User: The target is L-threonylcarbamoyladenylate synthase from Pseudomonadota, possibly a single domain of it.

Target sequence: MREFSSPADASNWLKEGKILIHPTEGVWGLGCNASNSSACKKISYLKKRSDKKNFILLSPSISFVLELSAELEASQIEFLESVWPGHVTVIMQANNSLSQSLKAADNTIAIRVSDHLPIKNLLNSFNDLMVSTSANISNFPTSNSLDEVKKIFDDPDVAVYAHDNGDALKPSSIIDLKTMEYIRE

Starting minibinder sequence: SLEEEIEEAYEEAQDAIFEAFDEDVLSALEEANPESSSEMIEIYLEVRREYDPILEALEEEFEEALQ

Here is the predicted structure of the unmutated complex.
Amino acid sequence: MREFSSPADASNWLKEGKILIHPTEGVWGLGCNASNSSACKKISYLKKRSDKKNFILLSPSISFVLELSAELEASQIEFLESVWPGHVTVIMQANNSLSQSLKAADNTIAIRVSDHLPIKNLLNSFNDLMVSTSANISNFPTSNSLDEVKKIFDDPDVAVYAHDNGDALKPSSIIDLKTMEYIRE
Amino acid sequence: SLEEEIEEAYEEAQDAIFEAFDEDVLSALEEANPESSSEMIEIYLEVRREYDPILEALEEEFEEALQ
Repeated sequence: MREFSSPADASNWLKEGKILIHPTEGVWGLGCNASNSSACKKISYLKKRSDKKNFILLSPSISFVLELSAELEASQIEFLESVWPGHVTVIMQANNSLSQSLKAADNTIAIRVSDHLPIKNLLNSFNDLMVSTSANISNFPTSNSLDEVKKIFDDPDVAVYAHDNGDALKPSSIIDLKTMEYIRE
Repeated sequence: SLEEEIEEAYEEAQDAIFEAFDEDVLSALEEANPESSSEMIEIYLEVRREYDPILEALEEEFEEALQ
């Protein structure tokens, strides 16, 4: 399995429509170019899952998020600026510029601007949306071992972005931007 | 267009293979009744060895059809 330490090399791998095992604030993730439907479907195959309900979007910046969101009030923008970059996933309405394949049935997306430095560096180089999900087989126990994750997801189209996870003990919190209520944690 | 029809047929075939893969993994897990995560992973990988070539062959047929 190929490994990349360079954000630029990992970014090129994503641009080629390939899949990364990548660090997060806590656990290993699987990710690809959000606009590449073939790569997104490959992740679903590898995870033994037929839908994309648990995929989130990782954005390089708040500015990028604002360009793809439905119209937001000033208080909503201020809230995003108060939690991002950070380990907070926000559910929000997307606008028509974002592909329907990335939206839930109610036109919402789950999106985050991460403050984990390796991911910030990757997304600054990639400069587009990355799909992300946990690096585990659906309904299987999670693994913290990179060696086990590499064994599970061994495939010619999969490489590692070789940086450490952060220290988070839990998945990100999830908040609904419309209600301002936490859905998780 | 012919390209759109080929793409739709490819996606339908791919989705059917994914569903069969999911069912075969579940069946293999139920029959083996594994006691550890390592055993579950090995069962998953054994079923993947069967399905990965099928998906590769489908992708090659799709690419040829678009030529």

Model: Every structure and binding effect discussed here is predicted by computation, not measured.

User: What happens with Ile41Val, Glu42Tyr and Tyr51Gln in the binder?

Model: In the starting design, our first reference, Ile41 rests against target Glu148 and Ile152, Glu42 forms a salt bridge with target Lys151, and Tyr51 touches target Tyr45. The mutant scores below the reference and is dropped. Val41 keeps its partners, but Tyr42 and Gln51 make no lasting contact, and the binder shifts. Losing the charge pair and the aromatic contact may explain the cost.

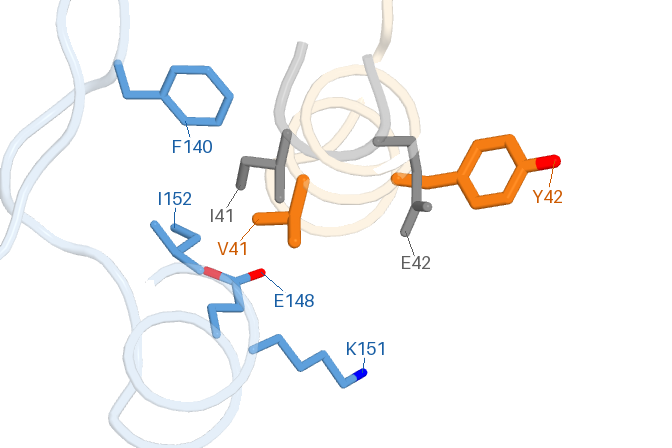
Ile41Val and Glu42Tyr, with old side chains gray and new ones orange, beside target Phe140, Glu148, Lys151 and Ile152 in blue. Each close-up shows one of several predicted models, with close polar atoms joined by dashes; the text goes by what most predictions agree on, which may be fewer bonds.

User: What about Leu29Trp, Ile41Val and Arg48Asn?

Model: Leu29 touches target Phe140, and Ile41 target Glu148 and Ile152. Binder Arg48 lies against target Tyr45, hydrogen-bonds to the backbone of Ile152 and Asp154, and pairs with Asp155. This combination is predicted to be helpful and becomes the reference. Trp29 spreads over target Ile137, Asn139 and Phe140, Val41 meets Phe140 and Glu148, and binder Asn48 hydrogen-bonds to target Lys48. The binder shifts, moving its Phe18 from target Lys41 and Tyr45 to Lys48 and Arg49. Broader coverage of the target's loops may be the benefit, though no mutation is isolated.

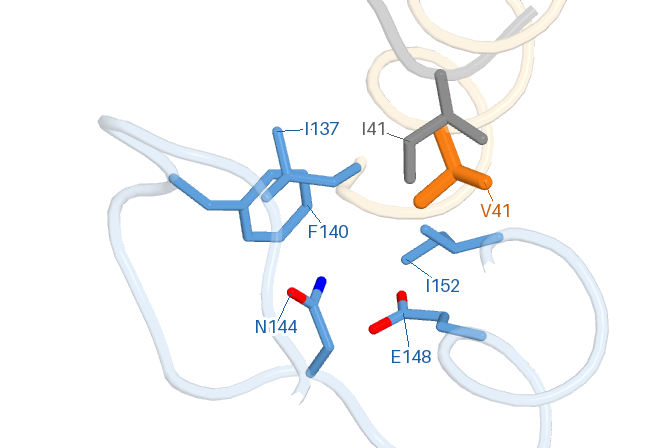
Ile41Val near target Ile137, Phe140, Glu148 and Ile152.

User: How do Phe18Trp, Asp22Ser and Leu26Gln fare?

Model: On the target, Phe18 contacts Ser44, Lys48 and Arg49, Asp22 grazes Lys48 and Ser138, and Leu26 meets Asn139. Together the mutations are predicted to be harmful. Trp18 finds target Tyr45, Lys48, Arg49 and Ser50, but the binder moves, Gln26 disengages, and Trp29 loses target Ile137 and Asn139. Gains on one loop seem to come at the other's expense.

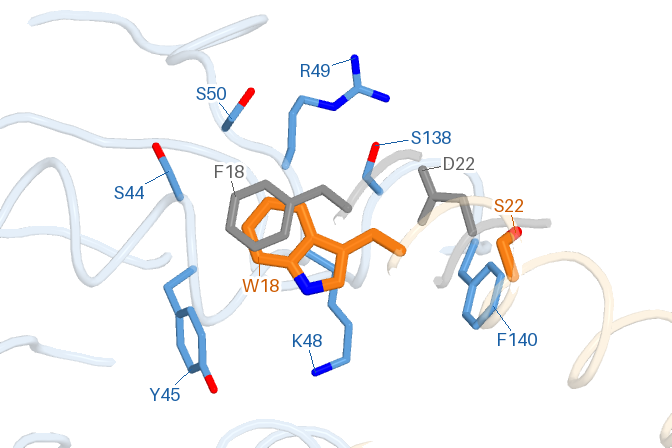
Phe18Trp and Asp22Ser with target Tyr45, Lys48, Arg49, Ser50 and Phe140.

User: And Phe18Lys, Val41Ala and Tyr44Trp?

Model: Phe18 sits against target Ser44, Lys48 and Arg49, Val41 against target Phe140 and Glu148, and Tyr44 against target Ile137. The mutant scores far below the reference and cannot be placed reliably. A positive charge facing basic residues, or poorly fitting side chains on the second helix, could be responsible.

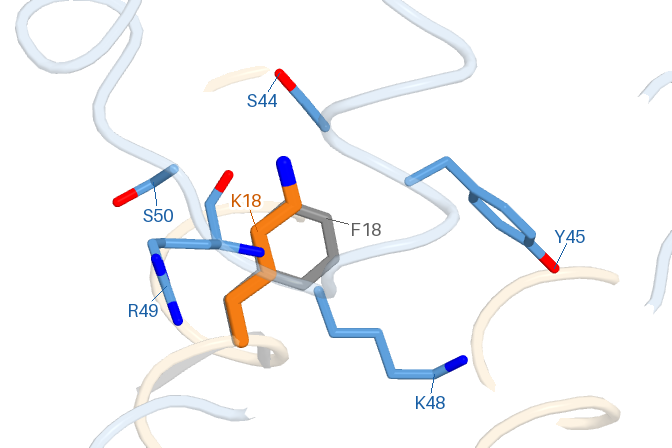
Phe18Lys laid onto the reference pose, near target Ser44, Lys48 and Arg49.

User: What do Phe21Arg, Tyr51His and Leu55Phe do?

Model: All three original residues touch target Lys48, and Leu55 also reaches target Tyr45. The set is predicted to be very harmful. No dependable binding arrangement emerges. Lysine's hydrocarbon stem suits nonpolar neighbours, so Arg21 may be replacing useful packing with repulsion.

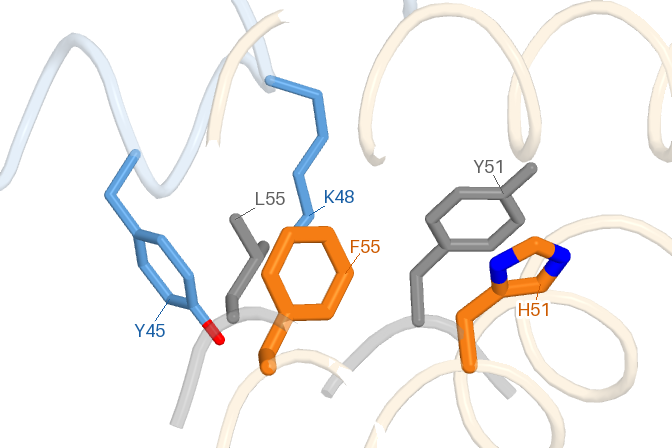
Leu55Phe and Tyr51His beside target Tyr45 and Lys48.

User: What comes of Phe18Thr, Tyr44Gly and Glu56Asp?

Model: Phe18 covers target Ser44, Lys48 and Arg49, Tyr44 meets target Ile137, and Glu56 brushes target Tyr45. This mutant scores far below the reference. It docks differently, with Thr18 at target Ser138 and Phe140, and neither Gly44 nor Asp56 engaged. Removing both rings probably undermines the earlier fit, and glycine may also loosen the helix.

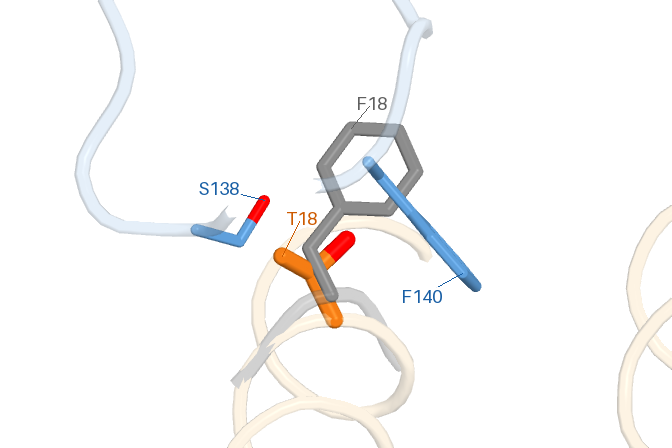
Phe18Thr near target Ser138 and Phe140, with the old binder laid onto the new pose.

User: What about Met40Leu alone?

Model: Met40, on the second helix, lies against target Phe140 and Pro141. The mutation is predicted to be harmless, but brings no clear gain and is not kept. Leucine touches the same residues, suggesting that either nonpolar side chain suits this patch.

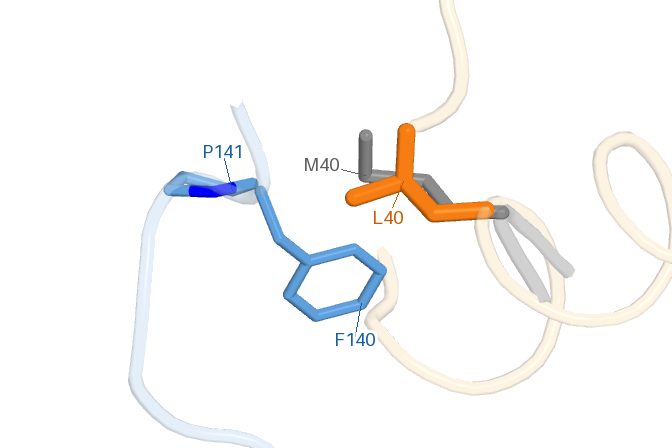
Met40Leu beside target Phe140 and Pro141.

User: And Leu55Phe by itself?

Model: Leu55 contacts target Tyr45 and Lys48. The mutant scores about level with the reference, which stays. Phenylalanine retains both partners, so the earlier collapse involving it more likely reflects Phe21Arg, Tyr51His or the combination.

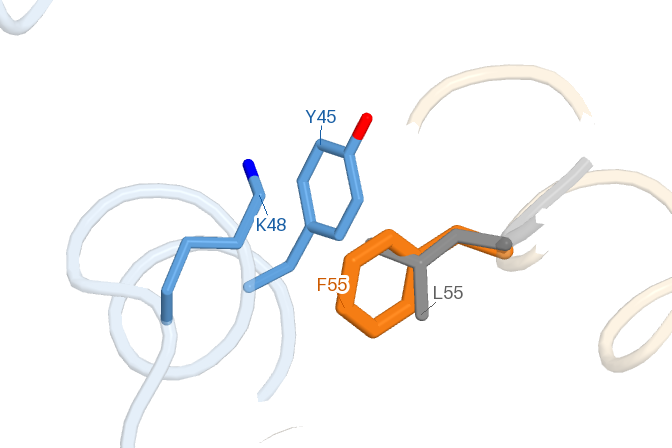
Leu55Phe with target Tyr45 and Lys48.

User: How does Asp15Lys do?

Model: Asp15, on the first helix, only skims target Ser50. Reversing its charge is predicted to be harmful. Lys15 holds no stable contact, and the binder shifts. So faint an original contact explains little, although lysine may be unwelcome near this basic stretch of the target.

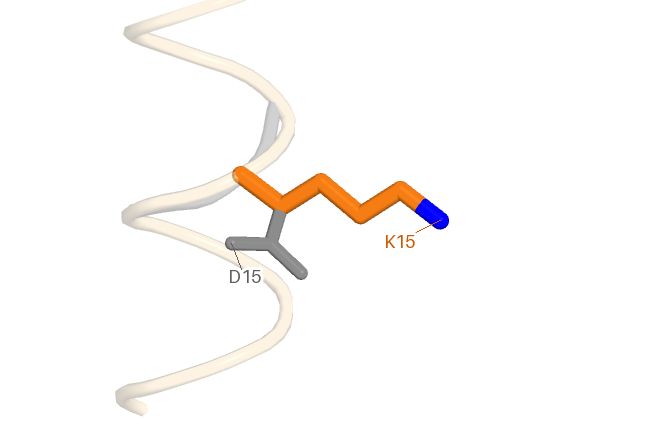
Asp15Lys, with the old binder laid onto the new pose and no target residue near enough to draw.

User: What happens with Phe21Tyr, Asn48Met and Leu55Lys?

Model: The original residues all contact target Lys48, binder Asn48 with a hydrogen bond, and Leu55 also touches target Tyr45. The result scores far below the reference, and its placement is uncertain. Methionine cannot readily replace the amide's hydrogen bond, and Lys55 may repel the target's lysine.

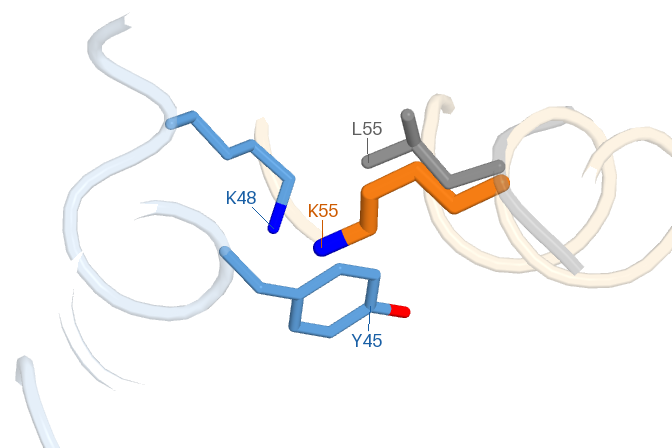
Leu55Lys laid onto the reference pose, beside target Tyr45 and Lys48.

User: What does Phe18Glu do on its own?

Model: The Phe18 ring rests on target Ser44, Lys48 and Arg49. Replacing it is predicted to be very harmful, leaving no trustworthy pose. Although glutamate complements the nearby charges, this site appears to need a broad nonpolar face more.

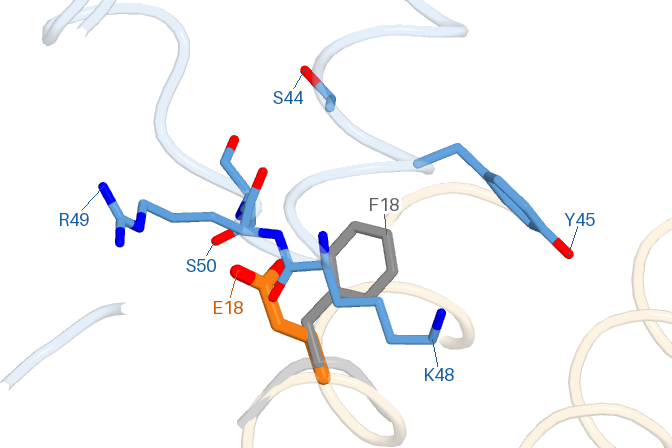
Phe18Glu laid onto the reference pose, near target Ser44, Lys48 and Arg49.

User: How about Ile17Leu, Ser38Glu and Val41Ile?

Model: Ile17 has no regular partner, Ser38 grazes target Glu148, and Val41 touches target Phe140 and Glu148. The mutant scores above the reference and replaces it. The restored Ile41 adds target Ile152, while Glu38 only brushes target Lys151 and Leu17 stays unengaged. Isoleucine's extra carbon plausibly fills the space better, though the other mutations may contribute.

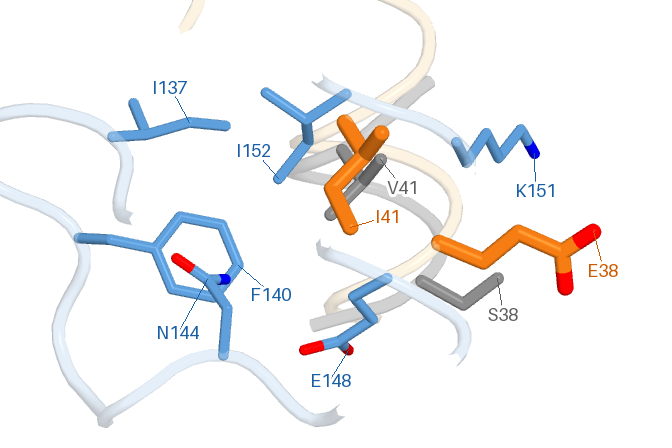
Val41Ile and Ser38Glu near target Phe140, Glu148, Lys151 and Ile152.

User: What follows from Trp29Tyr, Ile41Arg and Tyr44Met?

Model: Trp29 covers target Ile137, Asn139 and Phe140, Ile41 meets target Phe140, Glu148 and Ile152, and Tyr44 touches target Ile137. These mutations are predicted to be very harmful, and the binder finds no convincing position. Shrinking the aromatic cover while adding a charge probably disrupts this largely hydrophobic cluster.

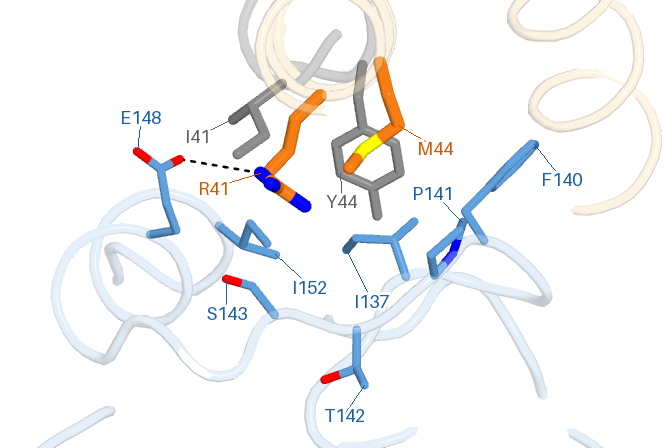
Ile41Arg and Tyr44Met with target Ile137, Phe140, Glu148 and Ile152.

User: And Phe18His, Phe21Trp and Leu45Ile?

Model: Phe18 now lies along target Lys48, Arg49 and Ser50, Phe21 touches target Lys48, and Leu45 skims target Lys151 and Ile152. The mutant scores far below the reference. Yet His18 keeps its partners and hydrogen-bonds to their backbone, Trp21 still meets target Lys48, and Ile45 contacts target Lys151. The cost may lie elsewhere: target Lys48 loses its hydrogen bond with binder Asn48 and its packing with binder Tyr51 and Leu55.

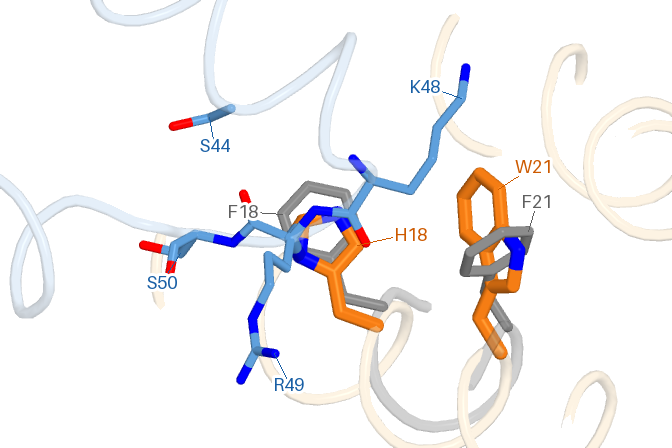
Phe18His and Phe21Trp beside target Ser44, Lys48, Arg49 and Ser50.

User: What about Phe18Tyr, Leu45Val and Leu55Tyr?

Model: Phe18 contacts target Lys48, Arg49 and Ser50, Leu45 lightly touches target Lys151 and Ile152, and Leu55 meets target Tyr45 and Lys48. The combination is predicted to be harmful. Each new residue keeps the same partners, so the contacts do not explain the decline.

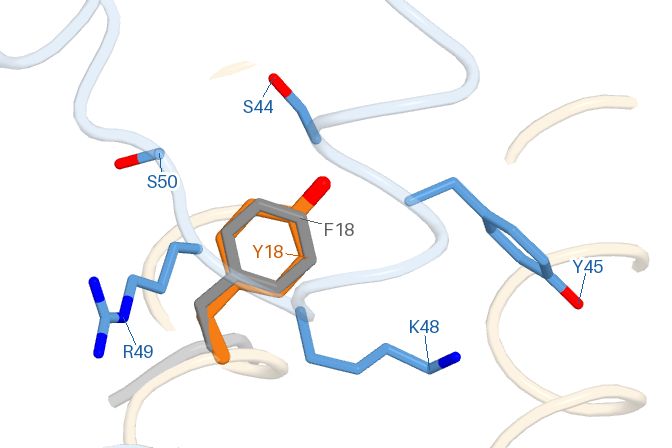
Phe18Tyr near target Lys48, Arg49 and Ser50.

User: How do Glu11Lys, Asp15Ala and Leu55Val fare?

Model: Glu11 forms a salt bridge with target Lys52, Asp15 hydrogen-bonds to target Ser50, and Leu55 rests on target Tyr45 and Lys48. This mutant scores below the reference. Lys11 faces a like charge and Ala15 loses the hydrogen bond, whereas Val55 keeps its partners. The polar changes therefore seem the likelier cause.

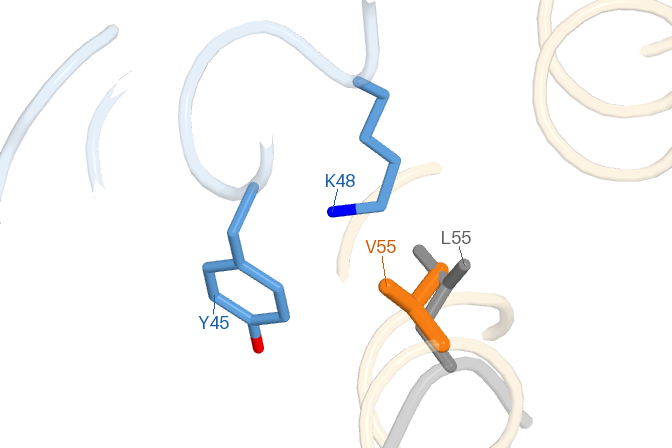
Leu55Val beside target Tyr45 and Lys48.

User: What does Asn48Leu do?

Model: Binder Asn48 lies against target Lys48 and hydrogen-bonds to it. This single mutation is predicted to be very harmful, with no reliable complex modelled. Leucine is similar in size but its side chain cannot accept a hydrogen bond, which suggests that the amide matters.

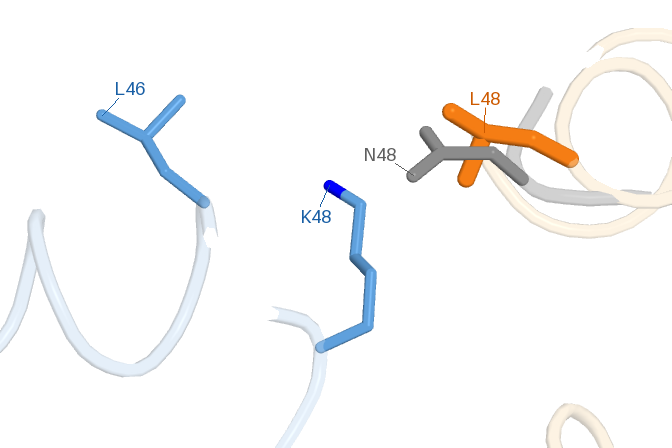
Binder Asn48Leu near target Leu46 and Lys48.

User: And Asp22His?

Model: Asp22, on the first helix, makes only glancing contact with target Lys48 and Ser138. The mutation is predicted to be helpful and is carried forward. His22 hydrogen-bonds to the backbone of target Lys47 and Lys48, although binder Asn48 and Tyr51 lose their packing against that Lys48. Histidine can donate hydrogen bonds, which may suit exposed carbonyls where the target's helix ends.

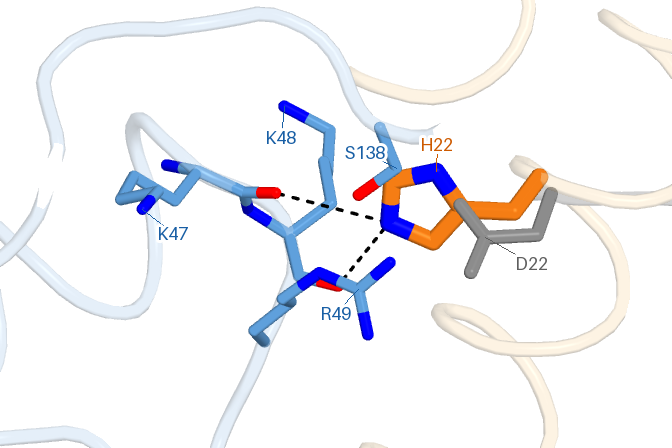
Asp22His with target Lys47, Lys48, Arg49 and Ser138.

User: Which design is best overall, and what does this target want?

Model: The Asp22His mutant is best, scoring far above the start with a confidently predicted interface. It also carries Ile17Leu, Leu29Trp, Ser38Glu and Arg48Asn.

Final sequence: SLEEEIEEAYEEAQDALFEAFHEDVLSAWEEANPESSEEMIEIYLEVNREYDPILEALEEEFEEALQ

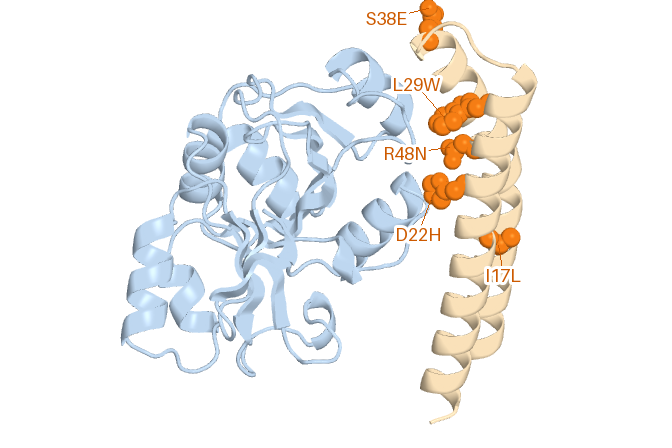
The whole final complex, with the target pale blue, the binder pale orange and side chains that differ from the start as orange spheres.

The predictions favor a binder that covers two patches. Around target Tyr45 and Lys48 to Ser50, they favor nonpolar packing from binder Phe18, Phe21 and leucine or phenylalanine at 55. Hydrogen bonds complete this patch: binder Asn48 to target Lys48, His22 to the nearby target backbone, and Asp15 to target Ser50. Binder Asp52, never varied, pairs with target Lys48 and bonds to Tyr45.

Around target Ile137, Phe140 and Ile152, they favor a hydrophobic cluster of binder Trp29, Ile41, Tyr44 and methionine or leucine at 40, bordered by Glu42 pairing with target Lys151. Apart from position 40, those preferences rest on combined mutations and are less certain.

The predictions argue against charged or small residues at binder position 18, and every mutant with another ring there also scores lower. They likewise disfavor a nonpolar residue at binder 48, a positive charge at 15 and, more tentatively, positive charges at 11, 21, 41 and 55.